The target was an actinoporin from Pocillopora.

Target sequence: MDSGTVIAAATLTHEFLKNLLDSIASVNRKIAIGIGNGTPYRWQALNTHFYHGTSDVILPEYVKEGKAGLYTACKALGPVARGVVGVFTYYMEGADKTVAVMFSVPFNYNLYSNRWDVRIYRGKKRASREMYESMYYHSNPYEGDDGWHTKPADGFQIKGVMTSGGECVLELRITK

Starting minibinder: DEEEAFKRALRRFLSAYRELRRRRKNPDDRLQTEVETTAEGTLVVSLFFNGEYVISVEKPIAQ

The predicted pose of the binder on its target:
Amino acid sequence: MDSGTVIAAATLTHEFLKNLLDSIASVNRKIAIGIGNGTPYRWQALNTHFYHGTSDVILPEYVKEGKAGLYTACKALGPVARGVVGVFTYYMEGADKTVAVMFSVPFNYNLYSNRWDVRIYRGKKRASREMYESMYYHSNPYEGDDGWHTKPADGFQIKGVMTSGGECVLELRITK
Amino acid sequence: DEEEAFKRALRRFLSAYRELRRRRKNPDDRLQTEVETTAEGTLVVSLFFNGEYVISVEKPIAQ
Repeated sequence: MDSGTVIAAATLTHEFLKNLLDSIASVNRKIAIGIGNGTPYRWQALNTHFYHGTSDVILPEYVKEGKAGLYTACKALGPVARGVVGVFTYYMEGADKTVAVMFSVPFNYNLYSNRWDVRIYRGKKRASREMYESMYYHSNPYEGDDGWHTKPADGFQIKGVMTSGGECVLELRITK
Repeated sequence: DEEEAFKRALRRFLSAYRELRRRRKNPDDRLQTEVETTAEGTLVVSLFFNGEYVISVEKPIAQ
């Protein structure tokens, strides 16, 4: 039965995310992420894997059907300038599938640009360096270009927009 | 004025969030945010600690 494929999810708007972003540490690489659960499945957080960076508002442990998750991260302090780059995953209970969200706000914009992607994996798949590299290098991620993008993934629809700057907003919604 | 009230509420929300995160001693303590949109389009972000309500912030749709 596919009666729940059109669930109106709470939407963390660009304006809300921007205000949230302004409230975290005054660093030049940070990200606020809103992800709407428009699926008929409750999501259980698995983990975040950082290539670079650290969390401020950590992943909510779960995101109910029709609700949204709020997450923020920023560059780690230290002697070497770095971006905020990683992947987090949520297990969709009942579907036996995992939502993986990759985000990259690089330090060196002469060589790199903001990138994002969402993939659906079968089973429980924790975020890892290998997962990040697969999504960044082998899954044709979207540019953080202030433009909305939509794609199908394993029977779901992914919609999102990522801004192009170092103080970045990523607004996502997944529906079935 | 309404925008300033919203920003004050958001700062209080985040202050509460960060304080509870700092005070967590038990790895099983749950610090959970929940985000929903009302029928009228108001965004409501609520904070729960071990299942108990702490604080909310609201943002109505501008239109």

All structures and binding outcomes here were computed, and none has been checked by experiment.

The first candidate carried Q32T, which loosened the binder's predicted grip. Q32, on the binder's first strand, had rested against target P60 and Y62 and hydrogen-bonded to the backbone of E61 and Y62. Threonine kept the P60 and E61 contacts but lost Y62, probably for lack of reach. The starting design remained the template.

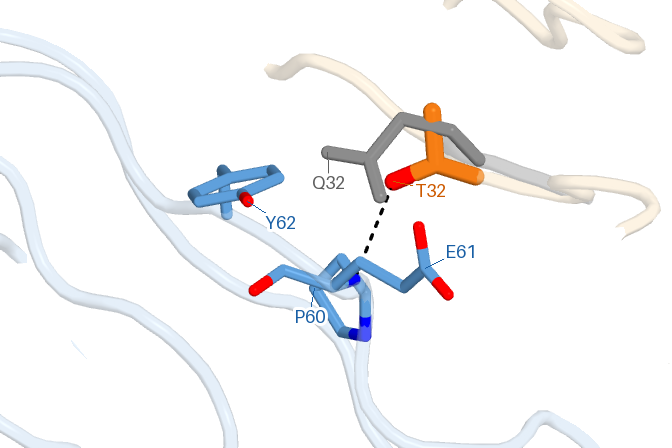
Q32T beside target P60, E61 and Y62, with the old side chain in gray, the new one in orange and target residues in blue. Throughout, dashed lines are the polar contacts of just the one model drawn; the text goes by what most predictions agree on, which may be fewer bonds.

V35Y made the binder bind far worse in the prediction. V35, on the same strand, had touched target L12 and A68 and shared a backbone hydrogen bond with A68. With tyrosine, no reliable bound arrangement emerged. A plausible reading is that the ring was too large for a spot where the two backbones meet.

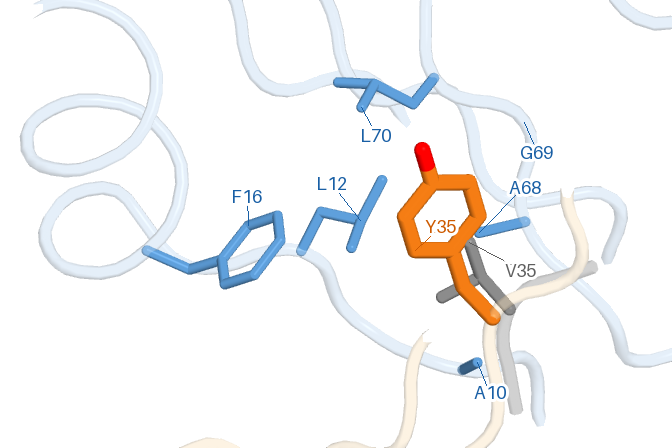
V35Y with target A10, L12, F16 and A68 through L70.

The complex bearing R21K+V35I was predicted to be looser than the template's. In the binder's helix, K21 kept arginine's hydrogen bond to the backbone of target D56 and added one to S55. I35 retained valine's contacts and reached target G69 and L70, while binder E3 came near the like-charged target E15. That repulsion or crowding at 35 may have outweighed the gains, though neither substitution was tested alone.

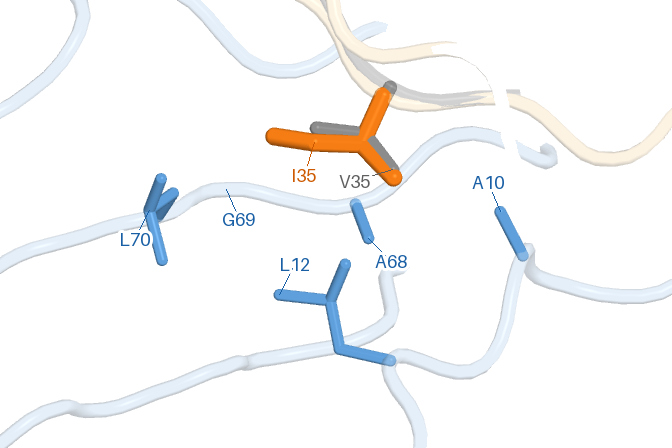
V35I with target A10, L12 and A68 through L70.

E34M sharply decreased the computed affinity. E34, on the binder's first strand, had formed a salt bridge with target K64, and the methionine candidate found no dependable pose. A neutral side chain cannot pair charges with a lysine, which suggests that an acid mattered here.

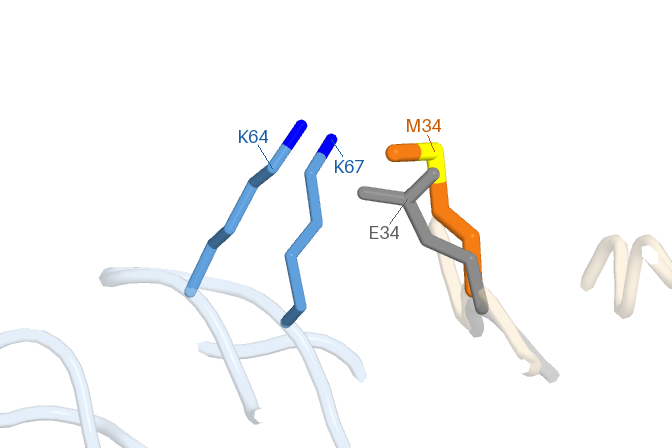
E34M laid onto the earlier design's pose, near target K64 and K67.

The modeled effect of V35Y+E36Y was highly detrimental, leaving the binder's position uncertain. Besides crowding the contact with target L12 and A68, this pair removed the acid through which binder E36 had salt-bridged to target K67. V35Y had already caused a large drop by itself, so little could be learned about E36Y.

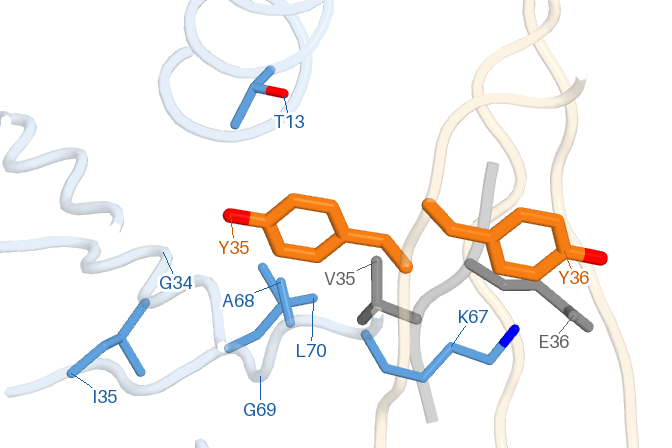
V35Y+E36Y with target T13, G34, I35 and K67 through L70.

With F6Y+E36N, predicted binding got much weaker, again without a trustworthy pose. F6, in the binder's helix, had leaned on target F16 and N19. Tyrosine added a hydroxyl to that partly greasy contact, while asparagine removed the charge facing target K67. Either could have been responsible.

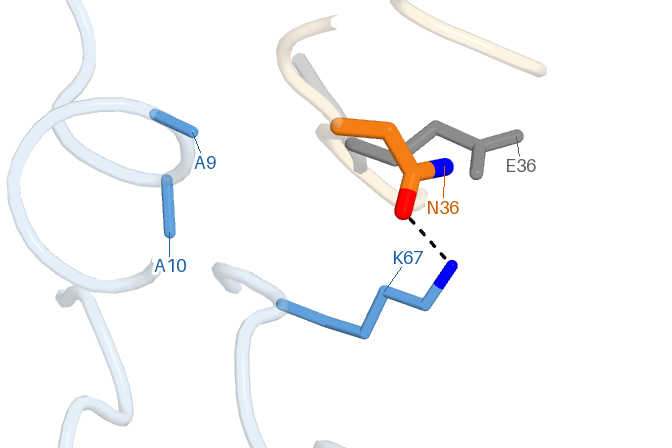
E36N with target A9, A10 and K67.

The binder was next altered by L10Y+Q32E, and its modeled hold slackened. Helix residue L10 had touched target N19 and L20, whereas tyrosine lay against L20 and S23. E32 lost glutamine's backbone hydrogen bonds and put a negative charge beside target E61, a likely penalty.

The surroundings shifted too. Binder F6 gained target L20, and binder K7 touched N19 and salt-bridged to D22, but binder L14 and T37 lost target L20 and A10, respectively.

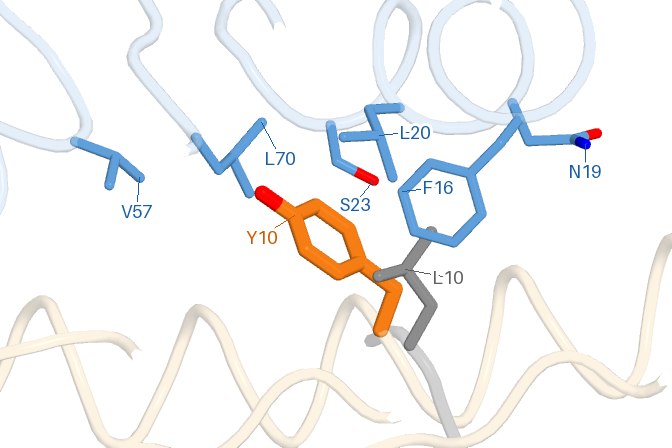
L10Y with target F16, N19, L20, S23, V57 and L70.

L10N+Q32L was expected to make the binder bind far worse, and no convincing complex emerged. Asparagine put a polar group where leucine had covered target L20, and leucine at 32 had no side-chain hydrogen bonds to offer the target's E61–Y62 backbone. Both were plausible mismatches, but their effects could not be separated.

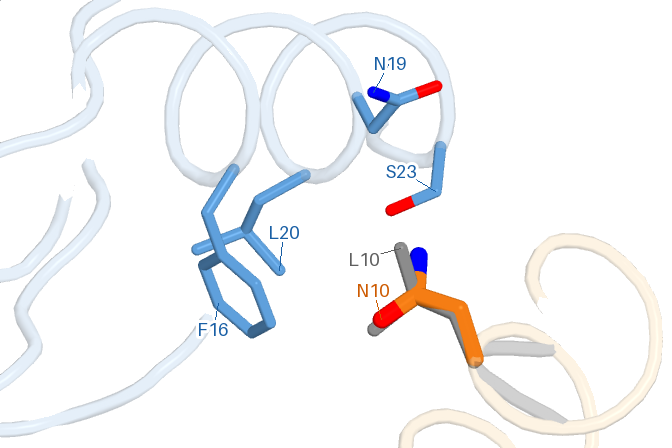
L10N laid onto the earlier design's pose, near target F16, N19, L20 and S23.

The complex with V35A was predicted to be tighter than the template's. Alanine kept the contacts with target L12 and A68, including the backbone hydrogen bond. Next door, binder E34 gave up its salt bridge with target K64 and settled against K67. A methyl group was apparently enough at 35, perhaps letting the strand seat more comfortably. This candidate became the template.

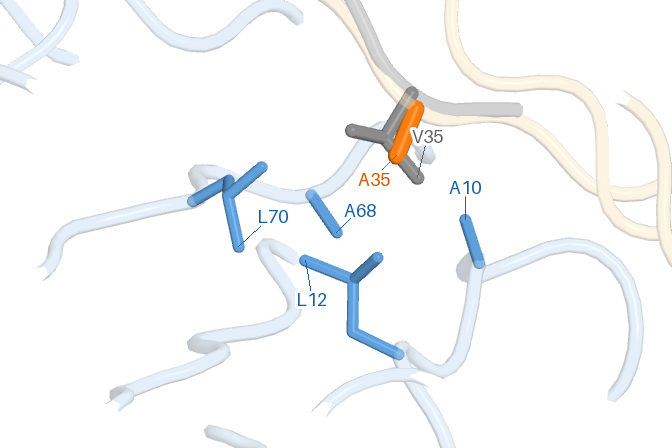
V35A with target A10, L12, A68 and L70.

R24M+Q32T increased the predicted affinity. Binder loop residue R24 had only grazed target I58, and methionine made no lasting contact. T32 touched target E61 and kept the hydrogen bond to its backbone, but lost P60 and Y62. In the binder's helix, L14 gained target S23 and Y17 gained a hydrogen bond to the D56 backbone.

Q32T alone had hurt the starting design, so the gain may have come from R24M, the alanine now at 35, or the combination. Both substitutions were carried forward.

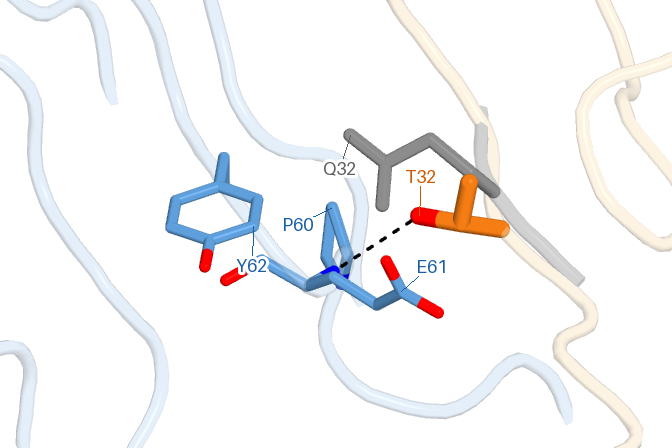
Q32T with target P60, E61 and Y62.

The computed effect of A35M+L43F was severely detrimental, with no well-defined binding mode. Binder A35 and L43, the latter on the second strand, had both touched target L12, and L43 also met F16. Enlarging both probably overfilled the space around L12.

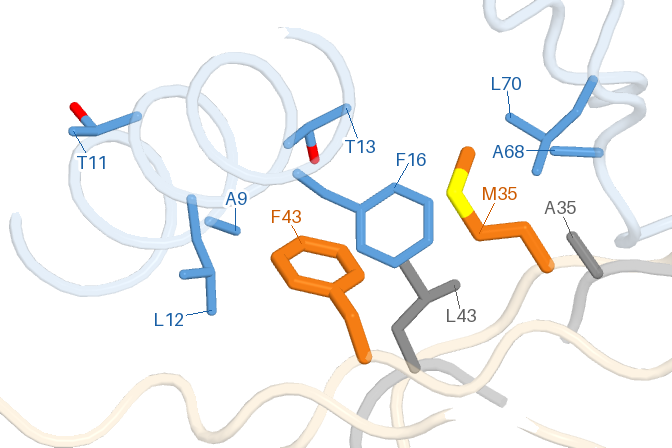
A35M+L43F with target A9, T11, L12, T13, F16, A68 and L70.

The predicted effect of A35V was weaker binding. Valine made the same contacts with target L12 and A68, but binder Y17 lost its hydrogen bond to target D56, and binder V57 lost target F16. This reversal supported the preference for alanine and suggested that bulk at 35 disturbed the fit some distance away.

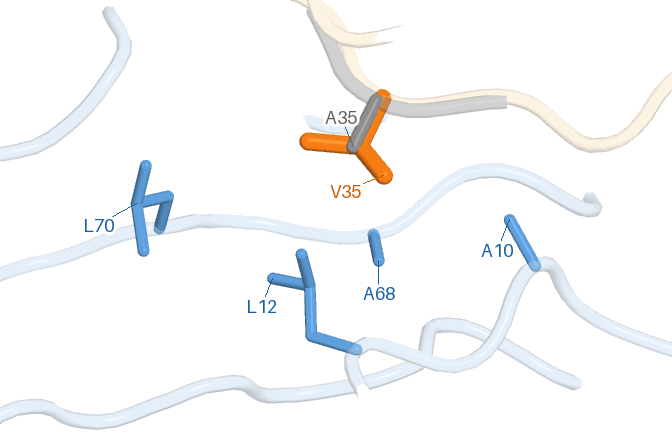
A35V with target A10, L12, A68 and L70.

L14I left the predicted grip about as it was. Leucine in the binder's helix had touched target L20 and S23. Isoleucine kept only L20, while binder R18 picked up target I24. The site seemed to tolerate a similarly sized aliphatic residue, and the template kept leucine.

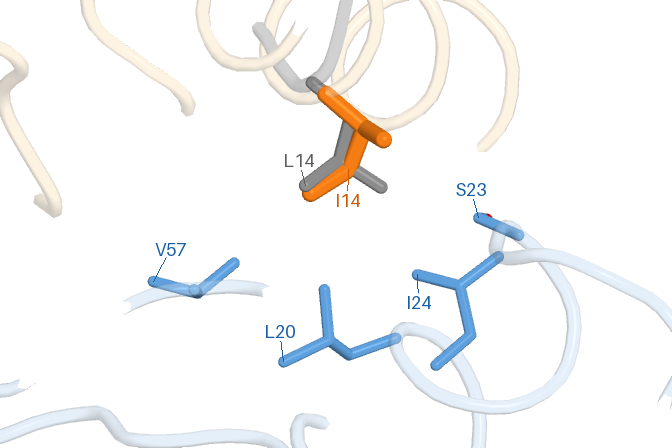
L14I with target L20, S23, I24 and V57.

L14Y+A35L made modeled binding far worse and left the pose unresolved. Tyrosine brought a large ring to the contact with target L20 and S23, and leucine added bulk beside L12 and A68. The drop fit the earlier trouble with larger residues at 35, so Y14 could not be judged separately.

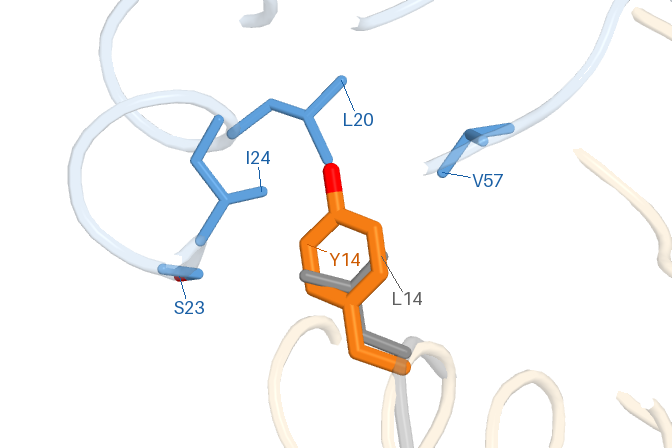
L14Y laid onto the earlier design's pose, near target L20, S23, I24 and V57.

The complex bearing F6M+L10I was expected to be about as tight as the template's. M6 only brushed target F16 and N19, where phenylalanine had packed, while I10 kept N19 and L20 and added F16. One helix position may have compensated for the other. The template was unchanged.

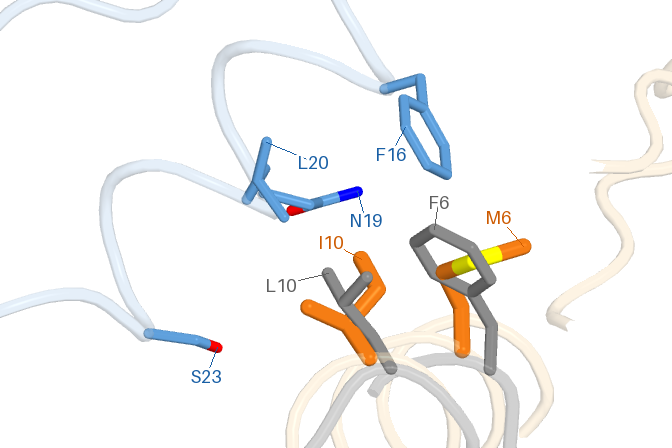
F6M+L10I with target F16, N19, L20 and S23.

R18H+L47A raised the computed affinity. In the binder's helix, R18 had salt-bridged to target D56, and histidine instead lay against that aspartate and hydrogen-bonded to it. Position 47, on the binder's second strand, had no persistent target contact before or after. Binder L14 gained target I24 and R21 gained a hydrogen bond to the S55 backbone, while Y17 lost its bond to D56.

The shorter histidine may have let the helix settle better, although an indirect effect of L47A was also possible. The pair entered the template.

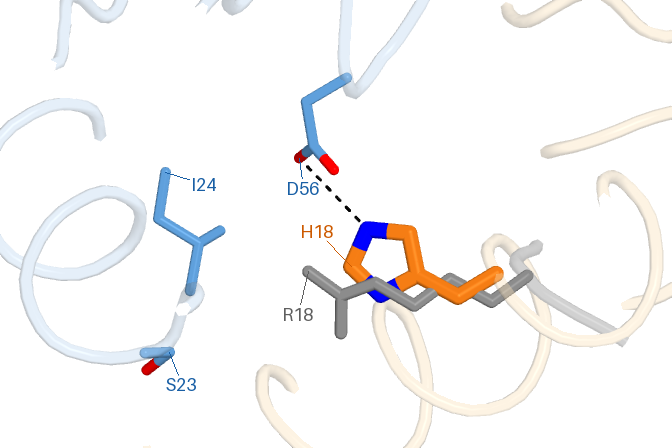
R18H with target S23, I24 and D56.

The predicted effect of R30F+E34R was strongly detrimental, and the binder could not be reliably placed. Binder loop residue R30 had salt-bridged to target E61, and binder E34 to target K67. Phenylalanine removed one charge, and arginine reversed the other beside the target's lysines. The result agreed with E34M, though R30F may have contributed.

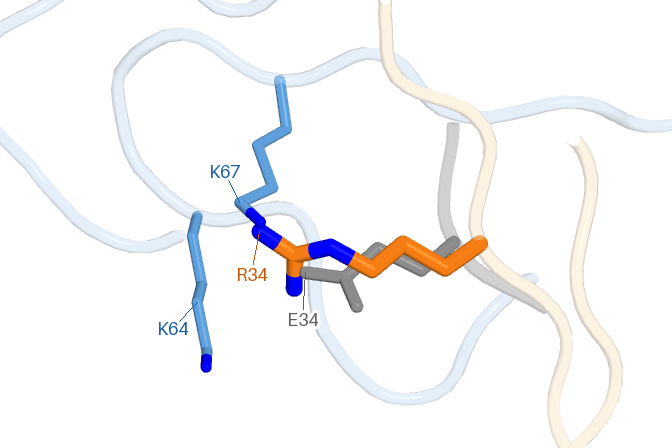
E34R laid onto the earlier design's pose, near target K64 and K67.

The best design combined R18H, R24M, Q32T, V35A and L47A. It was predicted to bind far better than the start, with a confidently modeled interface.

Final sequence: DEEEAFKRALRRFLSAYHELRRRMKNPDDRLTTEAETTAEGTLVVSAFFNGEYVISVEKPIAQ

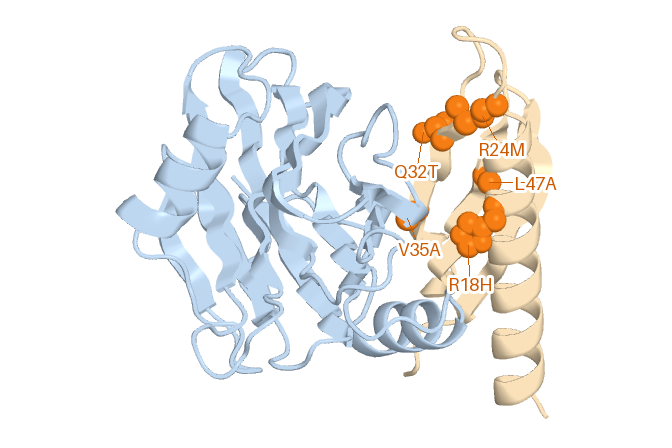
The final complex, with the target in pale blue, the binder in pale orange and side chains that differ from the start as orange spheres.

For this target, the predictions favored a binder strand hydrogen-bonded to the backbone of target A68, with a very small side chain at binder position 35. Alanine beat valine in both directions, and every candidate with anything larger lost ground. They also favored hydrophobic cover for target L12, F16 and L20, supplied by binder F6, L10, L14, L43, V45 and V57. Conservative swaps at 6, 10 and 14 were tolerated, while tyrosine at those positions appeared only in losing pairs.

Around that core, the favored design had acids at binder 34 and 36 facing target K67, with the evidence clearest for 34, and bases at 30 and 59 facing target E61 and E15. Binder Y17, H18 and R21 supplied hydrogen bonds to the target's S55–I58 stretch, and a neutral polar residue at 32 bonded to the E61 backbone. The predictions argued against bulk at 35 and loss of the acid at 34, and more tentatively against an acid at 32 or asparagine at 10.